Designing a minibinder for a DUF3168 domain-containing protein

How does a small helical protein hold on to a surface made largely of polar loops? That is the problem at this site on a DUF3168 domain-containing protein, where loops run alongside helices and short stretches of strand. Any polar group that a binder covers gives up water and needs a new partner, while any nonpolar side chain has to fit the space available.

Target sequence: MAITYENVIYDRCISSLHTLIADEFSVPVYFDEHEGNQSFVITPVEDSLGELLANGQSRNYTINISYQLDSGRNYSKNSVRQVALIAERLKRLIFNNKNYSSGGSRQFYNAEVNTVEYLRNEDDDNLLEASMEVSMSTLEIV

Starting binder, 91 residues: SLRKKLESLLYFLNDLFIDRRDPGPRRKIRTTMEEMRRVAEGPEIKGDVAELIRMVEELLAIDLKEDPEAANRMMDRVQRKISEIIRRLEQ

Predicted structure:
Amino acid sequence: MAITYENVIYDRCISSLHTLIADEFSVPVYFDEHEGNQSFVITPVEDSLGELLANGQSRNYTINISYQLDSGRNYSKNSVRQVALIAERLKRLIFNNKNYSSGGSRQFYNAEVNTVEYLRNEDDDNLLEASMEVSMSTLEIV
Amino acid sequence: SLRKKLESLLYFLNDLFIDRRDPGPRRKIRTTMEEMRRVAEGPEIKGDVAELIRMVEELLAIDLKEDPEAANRMMDRVQRKISEIIRRLEQ
């Protein structure tokens, strides 16, 4: 049996989150920086050992999903409310897909949104953000 | 007021990107644009509103599933036009 090396945080975790978000929303998804009026940015945060097994391991991954909305000088209570709505929909999306498979292959399990932080750039009043920490686990068998 | 209608339009346009399958935002956008036409006063503002409406119609014609980046870029242009009109109303 040949050992295959997989970029699990990107190929399973981030790729699956991208697919879920793109199917749910029409907001573009990026992996490096925010662009345009509104976007999601998905970045890796942490990879840690869950449980060591005889034939492999479970691992815990933490990923940040940042939703950013450029409100322009037209900021209003509705813009803050919209950011909160997006965060709520993402929490529901993750809850409904906490054990996710694609093409018959389990991508991750026990996914959840651990925290949501609402941010406003002090130097740019126009940029509103929901920064969301998402965690999930993988089973990686030799 | 026209200012309030522009703020509502911005909200409904952003909402359009949240659930492309929901026909509600599109109906609210069109209703808001009709109201904007009625309340706009003066030839300069009426011209601005007519141009904004043409831009919004262009945005609404973009396939949100197939080309969300193009829609996002057009939305950015629409948002800037809305900001321009609001600034003019404040003078």

The structures here are computer models, and the effects on binding are calculated from them, not measured. All mutations are in the binder. Each variant is built on and compared with the template, the best design up to that point.

1. If we make F17L, do we lose affinity? Result: No, predicted affinity is about the same. In helix 1, F17 forms a backbone-to-backbone hydrogen bond with target S26 and rests against target S26 and Q38. Leucine keeps the bond but gives up the packing, while binder P68 settles against target S26 and P28, perhaps compensating. The template keeps F17.

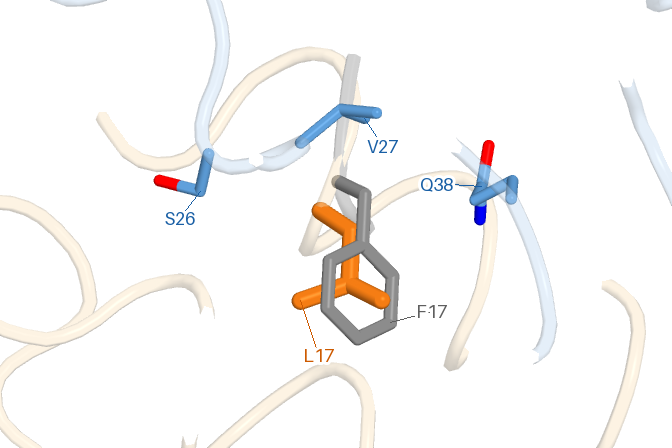
F17L near target S26, V27 and Q38, with the old side chain in gray, the new one in orange and target residues in blue. The close-ups each come from a single predicted structure, whose polar contacts are dashed; the text follows the consensus of the predictions, so the two can differ.

2. Suppose the template acquires F17Y: which way does binding move? Result: Sharply downward, the prediction says. Tyrosine adds only a hydroxyl to the ring lying against target S26 and Q38, and that polar group may be awkward to accommodate. The variant has no reliable modelled placement, so this remains a guess.

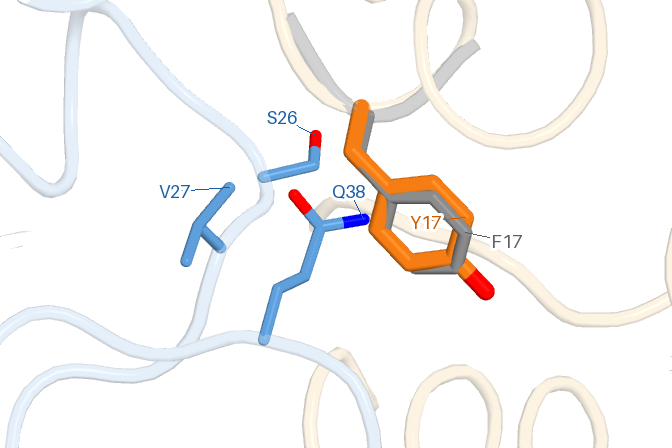
F17Y beside target S26, V27 and Q38.

3. Rank N72E against the template: which binds more strongly? Result: The template, by a wide predicted margin. N72, in helix 4, touches target P28 and G36 and hydrogen bonds to the backbone of target E35, N37 and Q38. Glutamate cannot be positioned with confidence, but its longer side chain plausibly overshoots those partners.

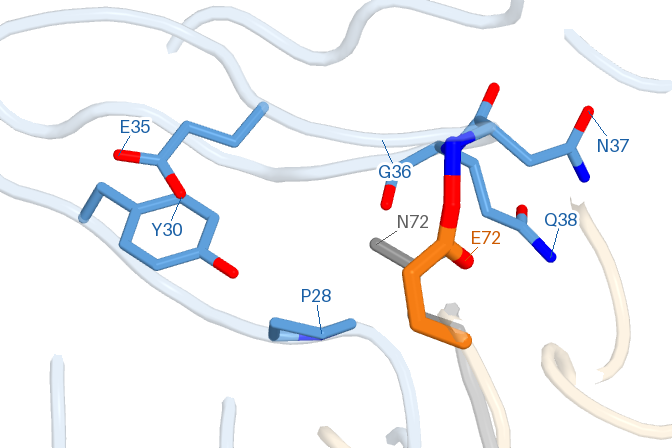
N72E with target P28, Y30 and the stretch from E35 to Q38.

4. Is N72Y tolerated without loss of affinity? Result: No, computed affinity falls. The bound arrangement is again uncertain. A large ring seems a poor substitute for a compact polar group nestled against the target's backbone.

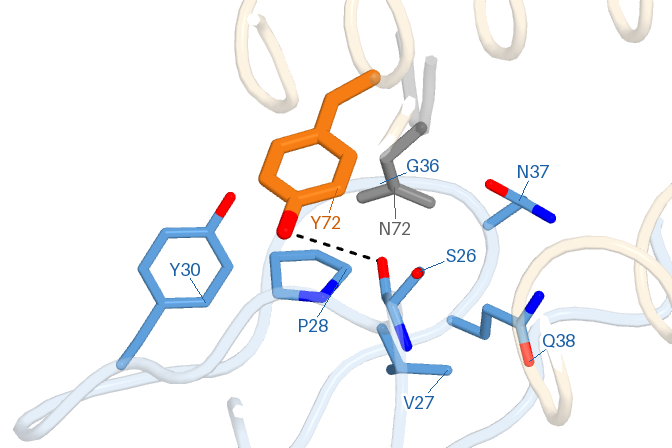
N72Y among target residues including P28, G36, N37 and Q38.

5. Does making L64Y cost affinity? Result: Yes, a great deal in the prediction. L64 sits in a binder loop and only grazes target S26. No trustworthy complex emerges with tyrosine, and so faint an original contact does not explain the loss.

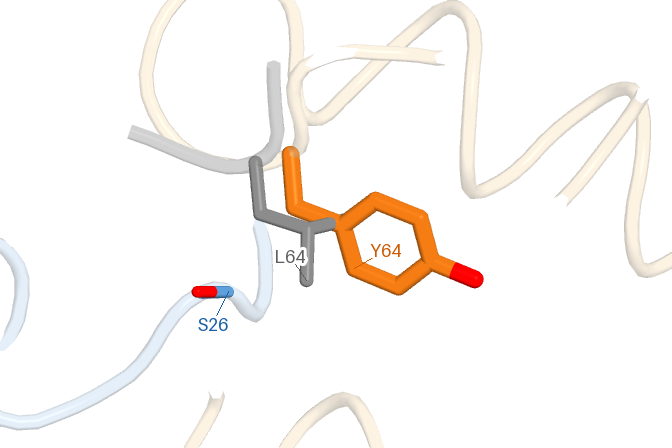
L64Y next to target S26.

6. If the template takes on P68W, where does binding go? Result: Downward, most likely. P68, in helix 4, lies just within reach of target S26 and P28. Tryptophan packs against P28, and new polar contacts appear, including a salt bridge from binder K65 to target D23. However, binder F17 loses target Q38, and binder I18 loses target L85 and R89. The bulky ring may shift the binder at the expense of helix 1.

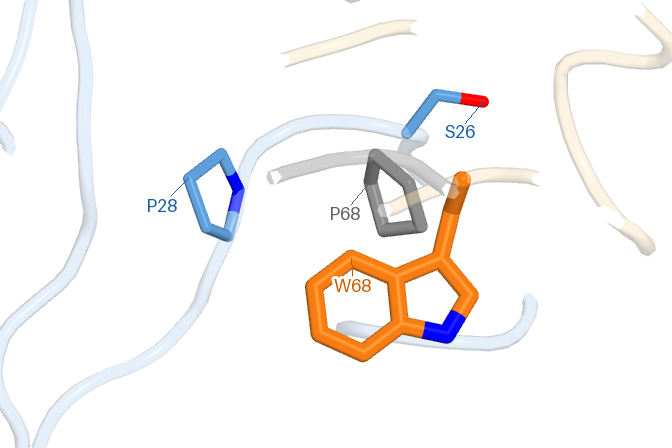
P68W alongside target S26 and P28.

7. Which binds more strongly, I86H or the template? Result: Neither; they are predicted to be about equal. Histidine leans on target N74 from helix 4, as isoleucine does. Elsewhere, binder L10 gains contact with target Y75, and binder Q79 loses its hydrogen bond to the backbone of target S71. The position appears to accept a polar ring without profiting, and I86 stays.

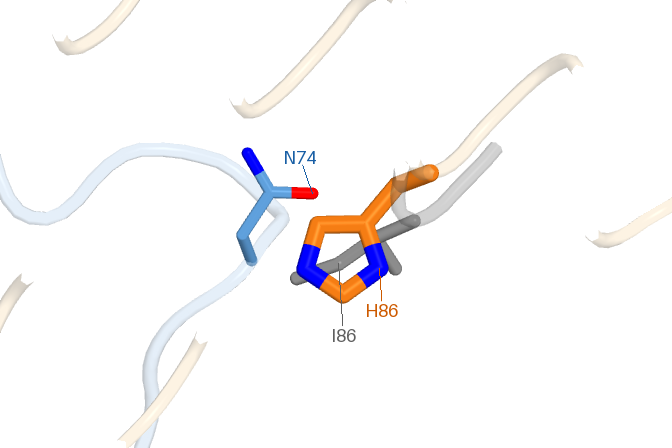
I86H against target N74.

8. Can the binder take R20Y+N72Q+S83Y without losing affinity? Result: No, predicted affinity drops. All the replaced residues make hydrogen bonds: loop residue R20 to target S26 and the backbone of D23 and F25, N72 to the target's backbone around N37, and S83, in helix 4, to target N74. With the changes made together and no dependable pose, the blame cannot be assigned.

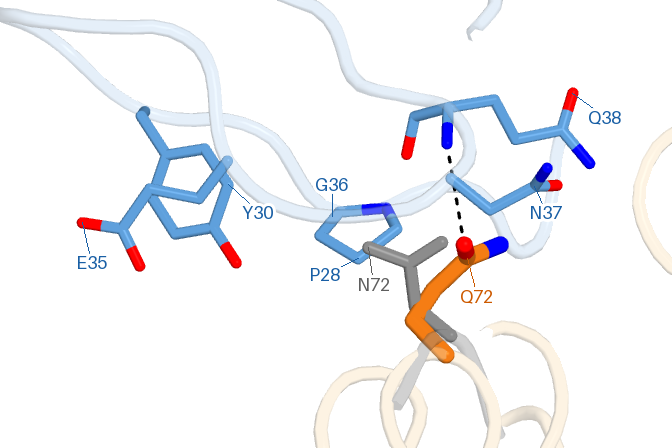
N72Q, one of this variant's mutations, with target P28, Y30 and E35 to Q38.

9. If we make Y11I+F17A+D19E, does affinity suffer? Result: Yes, the computed loss is large. In helix 1, Y11 packs against target N78 and Q82, and F17 against target S26 and Q38; loop residue D19 just brushes target R89. Removing both rings could strip away useful surface, but the complex is poorly defined and no mutation is isolated.

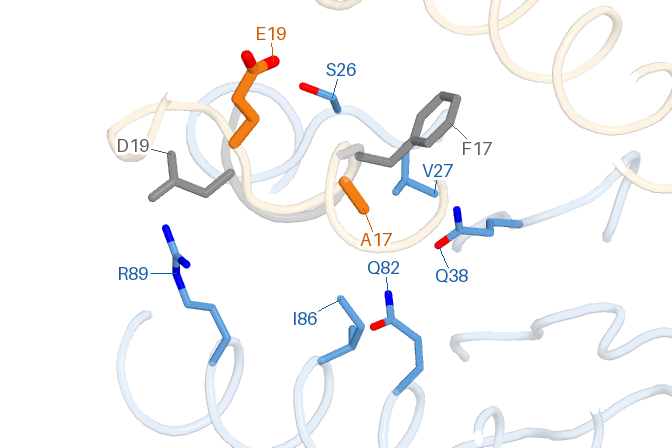
F17A and D19E with target S26, V27, Q38, Q82, I86 and R89.

10. Imagine the template with I18V+M75A+S83D: which direction does binding take? Result: Upward, most likely. In helix 1, valine keeps isoleucine's packing on target I86 and R89 but lets go of L85. In helix 4, alanine still touches target N37, as methionine does, while D83 trades serine's hydrogen bond to target N74 for a light touch on target G72 and R73. Smaller side chains may let the helices seat better, though no single mutation can claim the gain. This variant becomes the template.

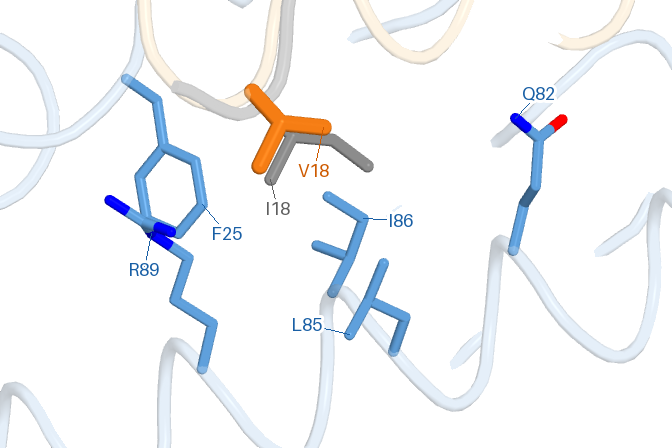
I18V, one of this variant's mutations, facing target F25, Q82, L85, I86 and R89.

11. Between R20I and the template, which is the stronger binder? Result: The template is predicted to be far stronger. R20 now hydrogen bonds to target S26 and the backbone of A22, D23 and F25. Isoleucine has neither the reach nor the side-chain donors for that job, which probably explains the loss, although its own placement is unresolved.

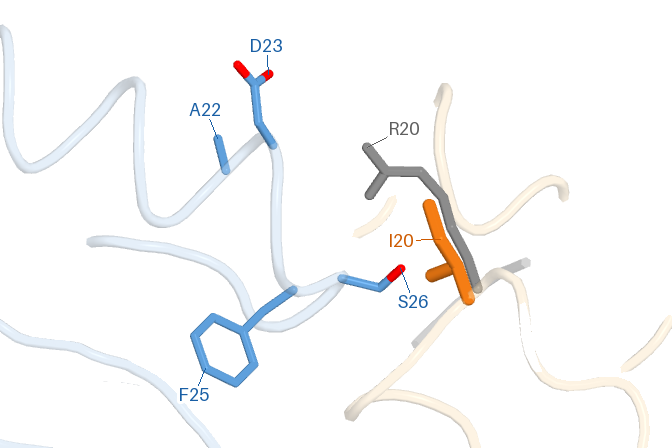
R20I near target A22, D23, F25 and S26.

12. Is affinity preserved with L64M? Result: No, it declines in the model. Methionine packs against target S26, which leucine hardly reaches, so the contacts do not account for the decline. Since tyrosine also fares poorly, leucine may matter for the shape of the binder's own loop.

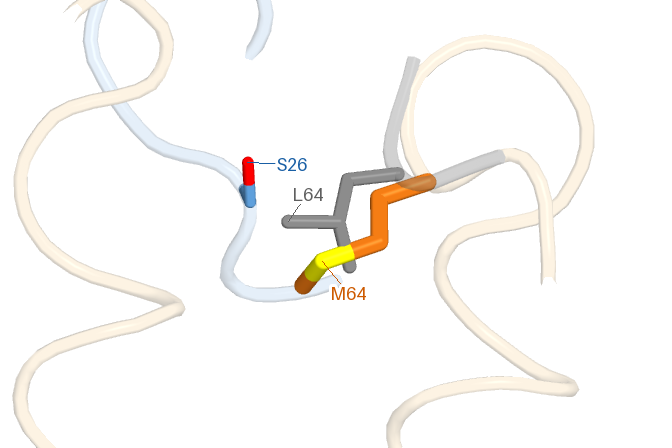
L64M beside target S26.

13. Do we give up affinity by making D76L? Result: No, we are predicted to gain it. D76, in helix 4, packs on target G36 and N37 but holds its negative charge close to target D70. Leucine keeps the packing without the charge, so relief of repulsion is the likely benefit. L76 joins the template.

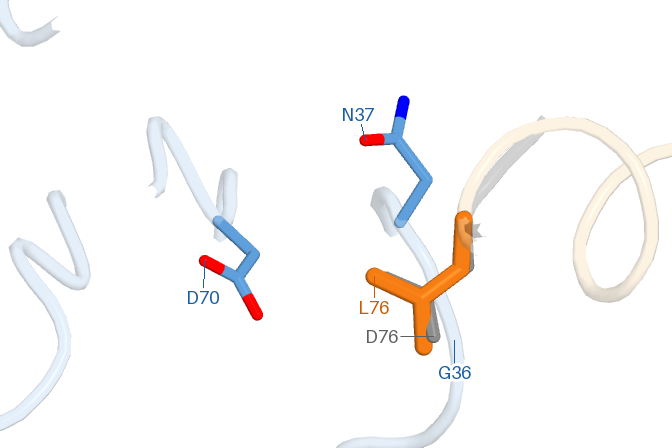
D76L with target G36, N37 and D70.

14. Should the template acquire D19S, how would binding shift? Result: Downward, the model suggests. Both residues only skim target R89, but serine lacks a charge to attract it. The neighbors also rearrange: binder V18 swaps packing on R89 for a backbone hydrogen bond, F17 stops packing on target S26, and R20 touches target E24 but loses its bond to S26. Aspartate may help hold this loop in position.

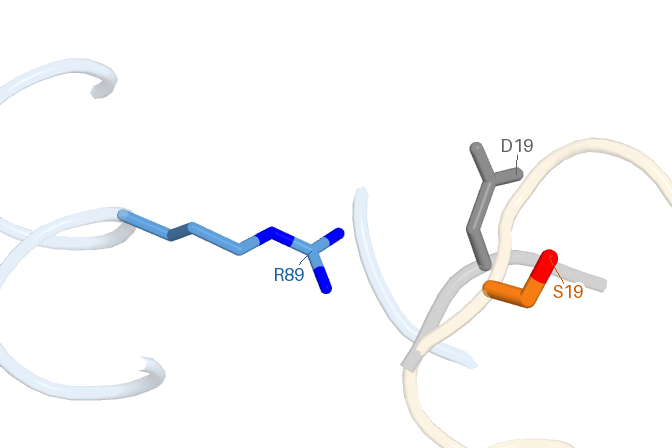
D19S near target R89.

15. Rank F17Y against the present template: which binds better? Result: The template, according to the prediction. This time tyrosine has a defined pose, keeping phenylalanine's contacts and adding target V27, while binder R20 loses its bond to the backbone of target A22. The hydroxyl gains no hydrogen bond, which may be why it is unwelcome in both backgrounds.

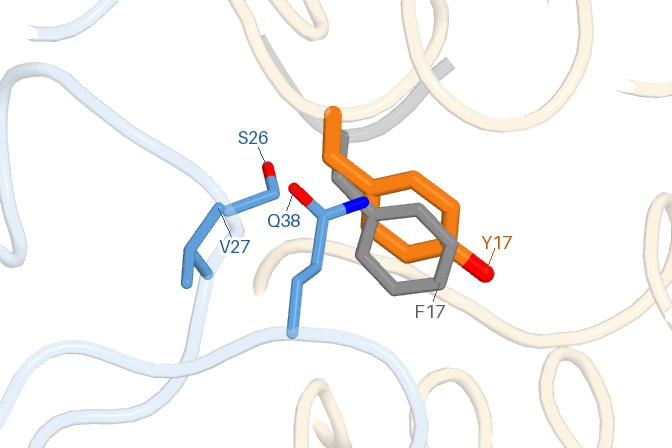
F17Y in the updated template, with target S26, V27 and Q38.

16. Is N72D tolerated without loss of affinity? Result: Yes, and predicted affinity even improves. Aspartate keeps the packing on target P28 and the hydrogen bonds to the backbone of N37 and Q38. It gives up target E35 and G36 and packs on N37 instead. A short carboxylate may be a better acceptor for backbone NH groups, and the contrast with glutamate suggests that length is critical. D72 is carried forward.

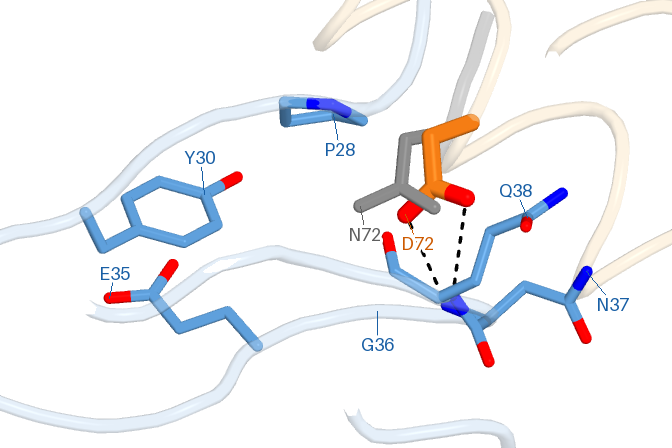
N72D with target P28, Y30 and E35 to Q38.

17. If we make D15E+F17L+D83E, do we lose affinity? Result: Yes, predicted affinity falls steeply. In helix 1, D15 brushes target Q82 and L85, and E15 only Q82. L17 bonds to the backbone of target S26 and V27 but lacks the ring's packing. D83 hydrogen bonds to target N74 in this template, whereas E83 lies against target G72 and Y75, and binder Q79 loses the backbone of target D70. F17L alone is neutral in the starting design, so the glutamates or the combination may be responsible.

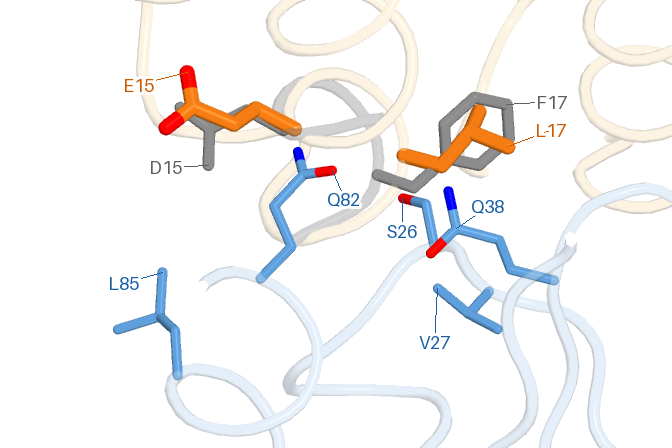
F17L and D15E with target S26, V27, Q38, Q82 and L85.

The best design overall is variant 16, which carries I18V+N72D+M75A+D76L+S83D. It is predicted to bind far better than the starting binder, and its interface is modelled with confidence.

Final sequence: SLRKKLESLLYFLNDLFVDRRDPGPRRKIRTTMEEMRRVAEGPEIKGDVAELIRMVEELLAIDLKEDPEAADRMALRVQRKIDEIIRRLEQ

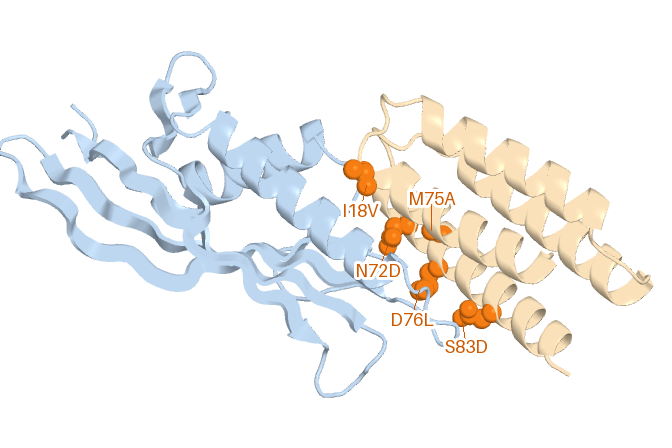
The final complex, with the target in pale blue, the binder in pale orange and side chains that differ from the start as orange spheres.

What does this target want from a binder? The predictions favor polar groups placed accurately against its backbone. Arginine at binder position 20 reaches target A22, D23 and F25, and a short side chain at 72, best aspartate, meets target N37 and Q38. The final model adds support from binder N14 at target N37 and Q38, Q79 at target D70 and D83 at target N74, with salt bridges from binder R21 to target D23 and binder D19 to target R89.

For packing, the predictions favor phenylalanine at binder position 17, though leucine can suffice, and uncharged leucine at 76 near target D70. Binder Y11 rests on target N78, and the compact V18 and A75 work as part of a set with D83. The changes to avoid are a hydroxyl on the ring at 17, long or bulky residues at 72, tryptophan at 68, a negative charge at 76, and the tested replacements for D19, R20 and L64.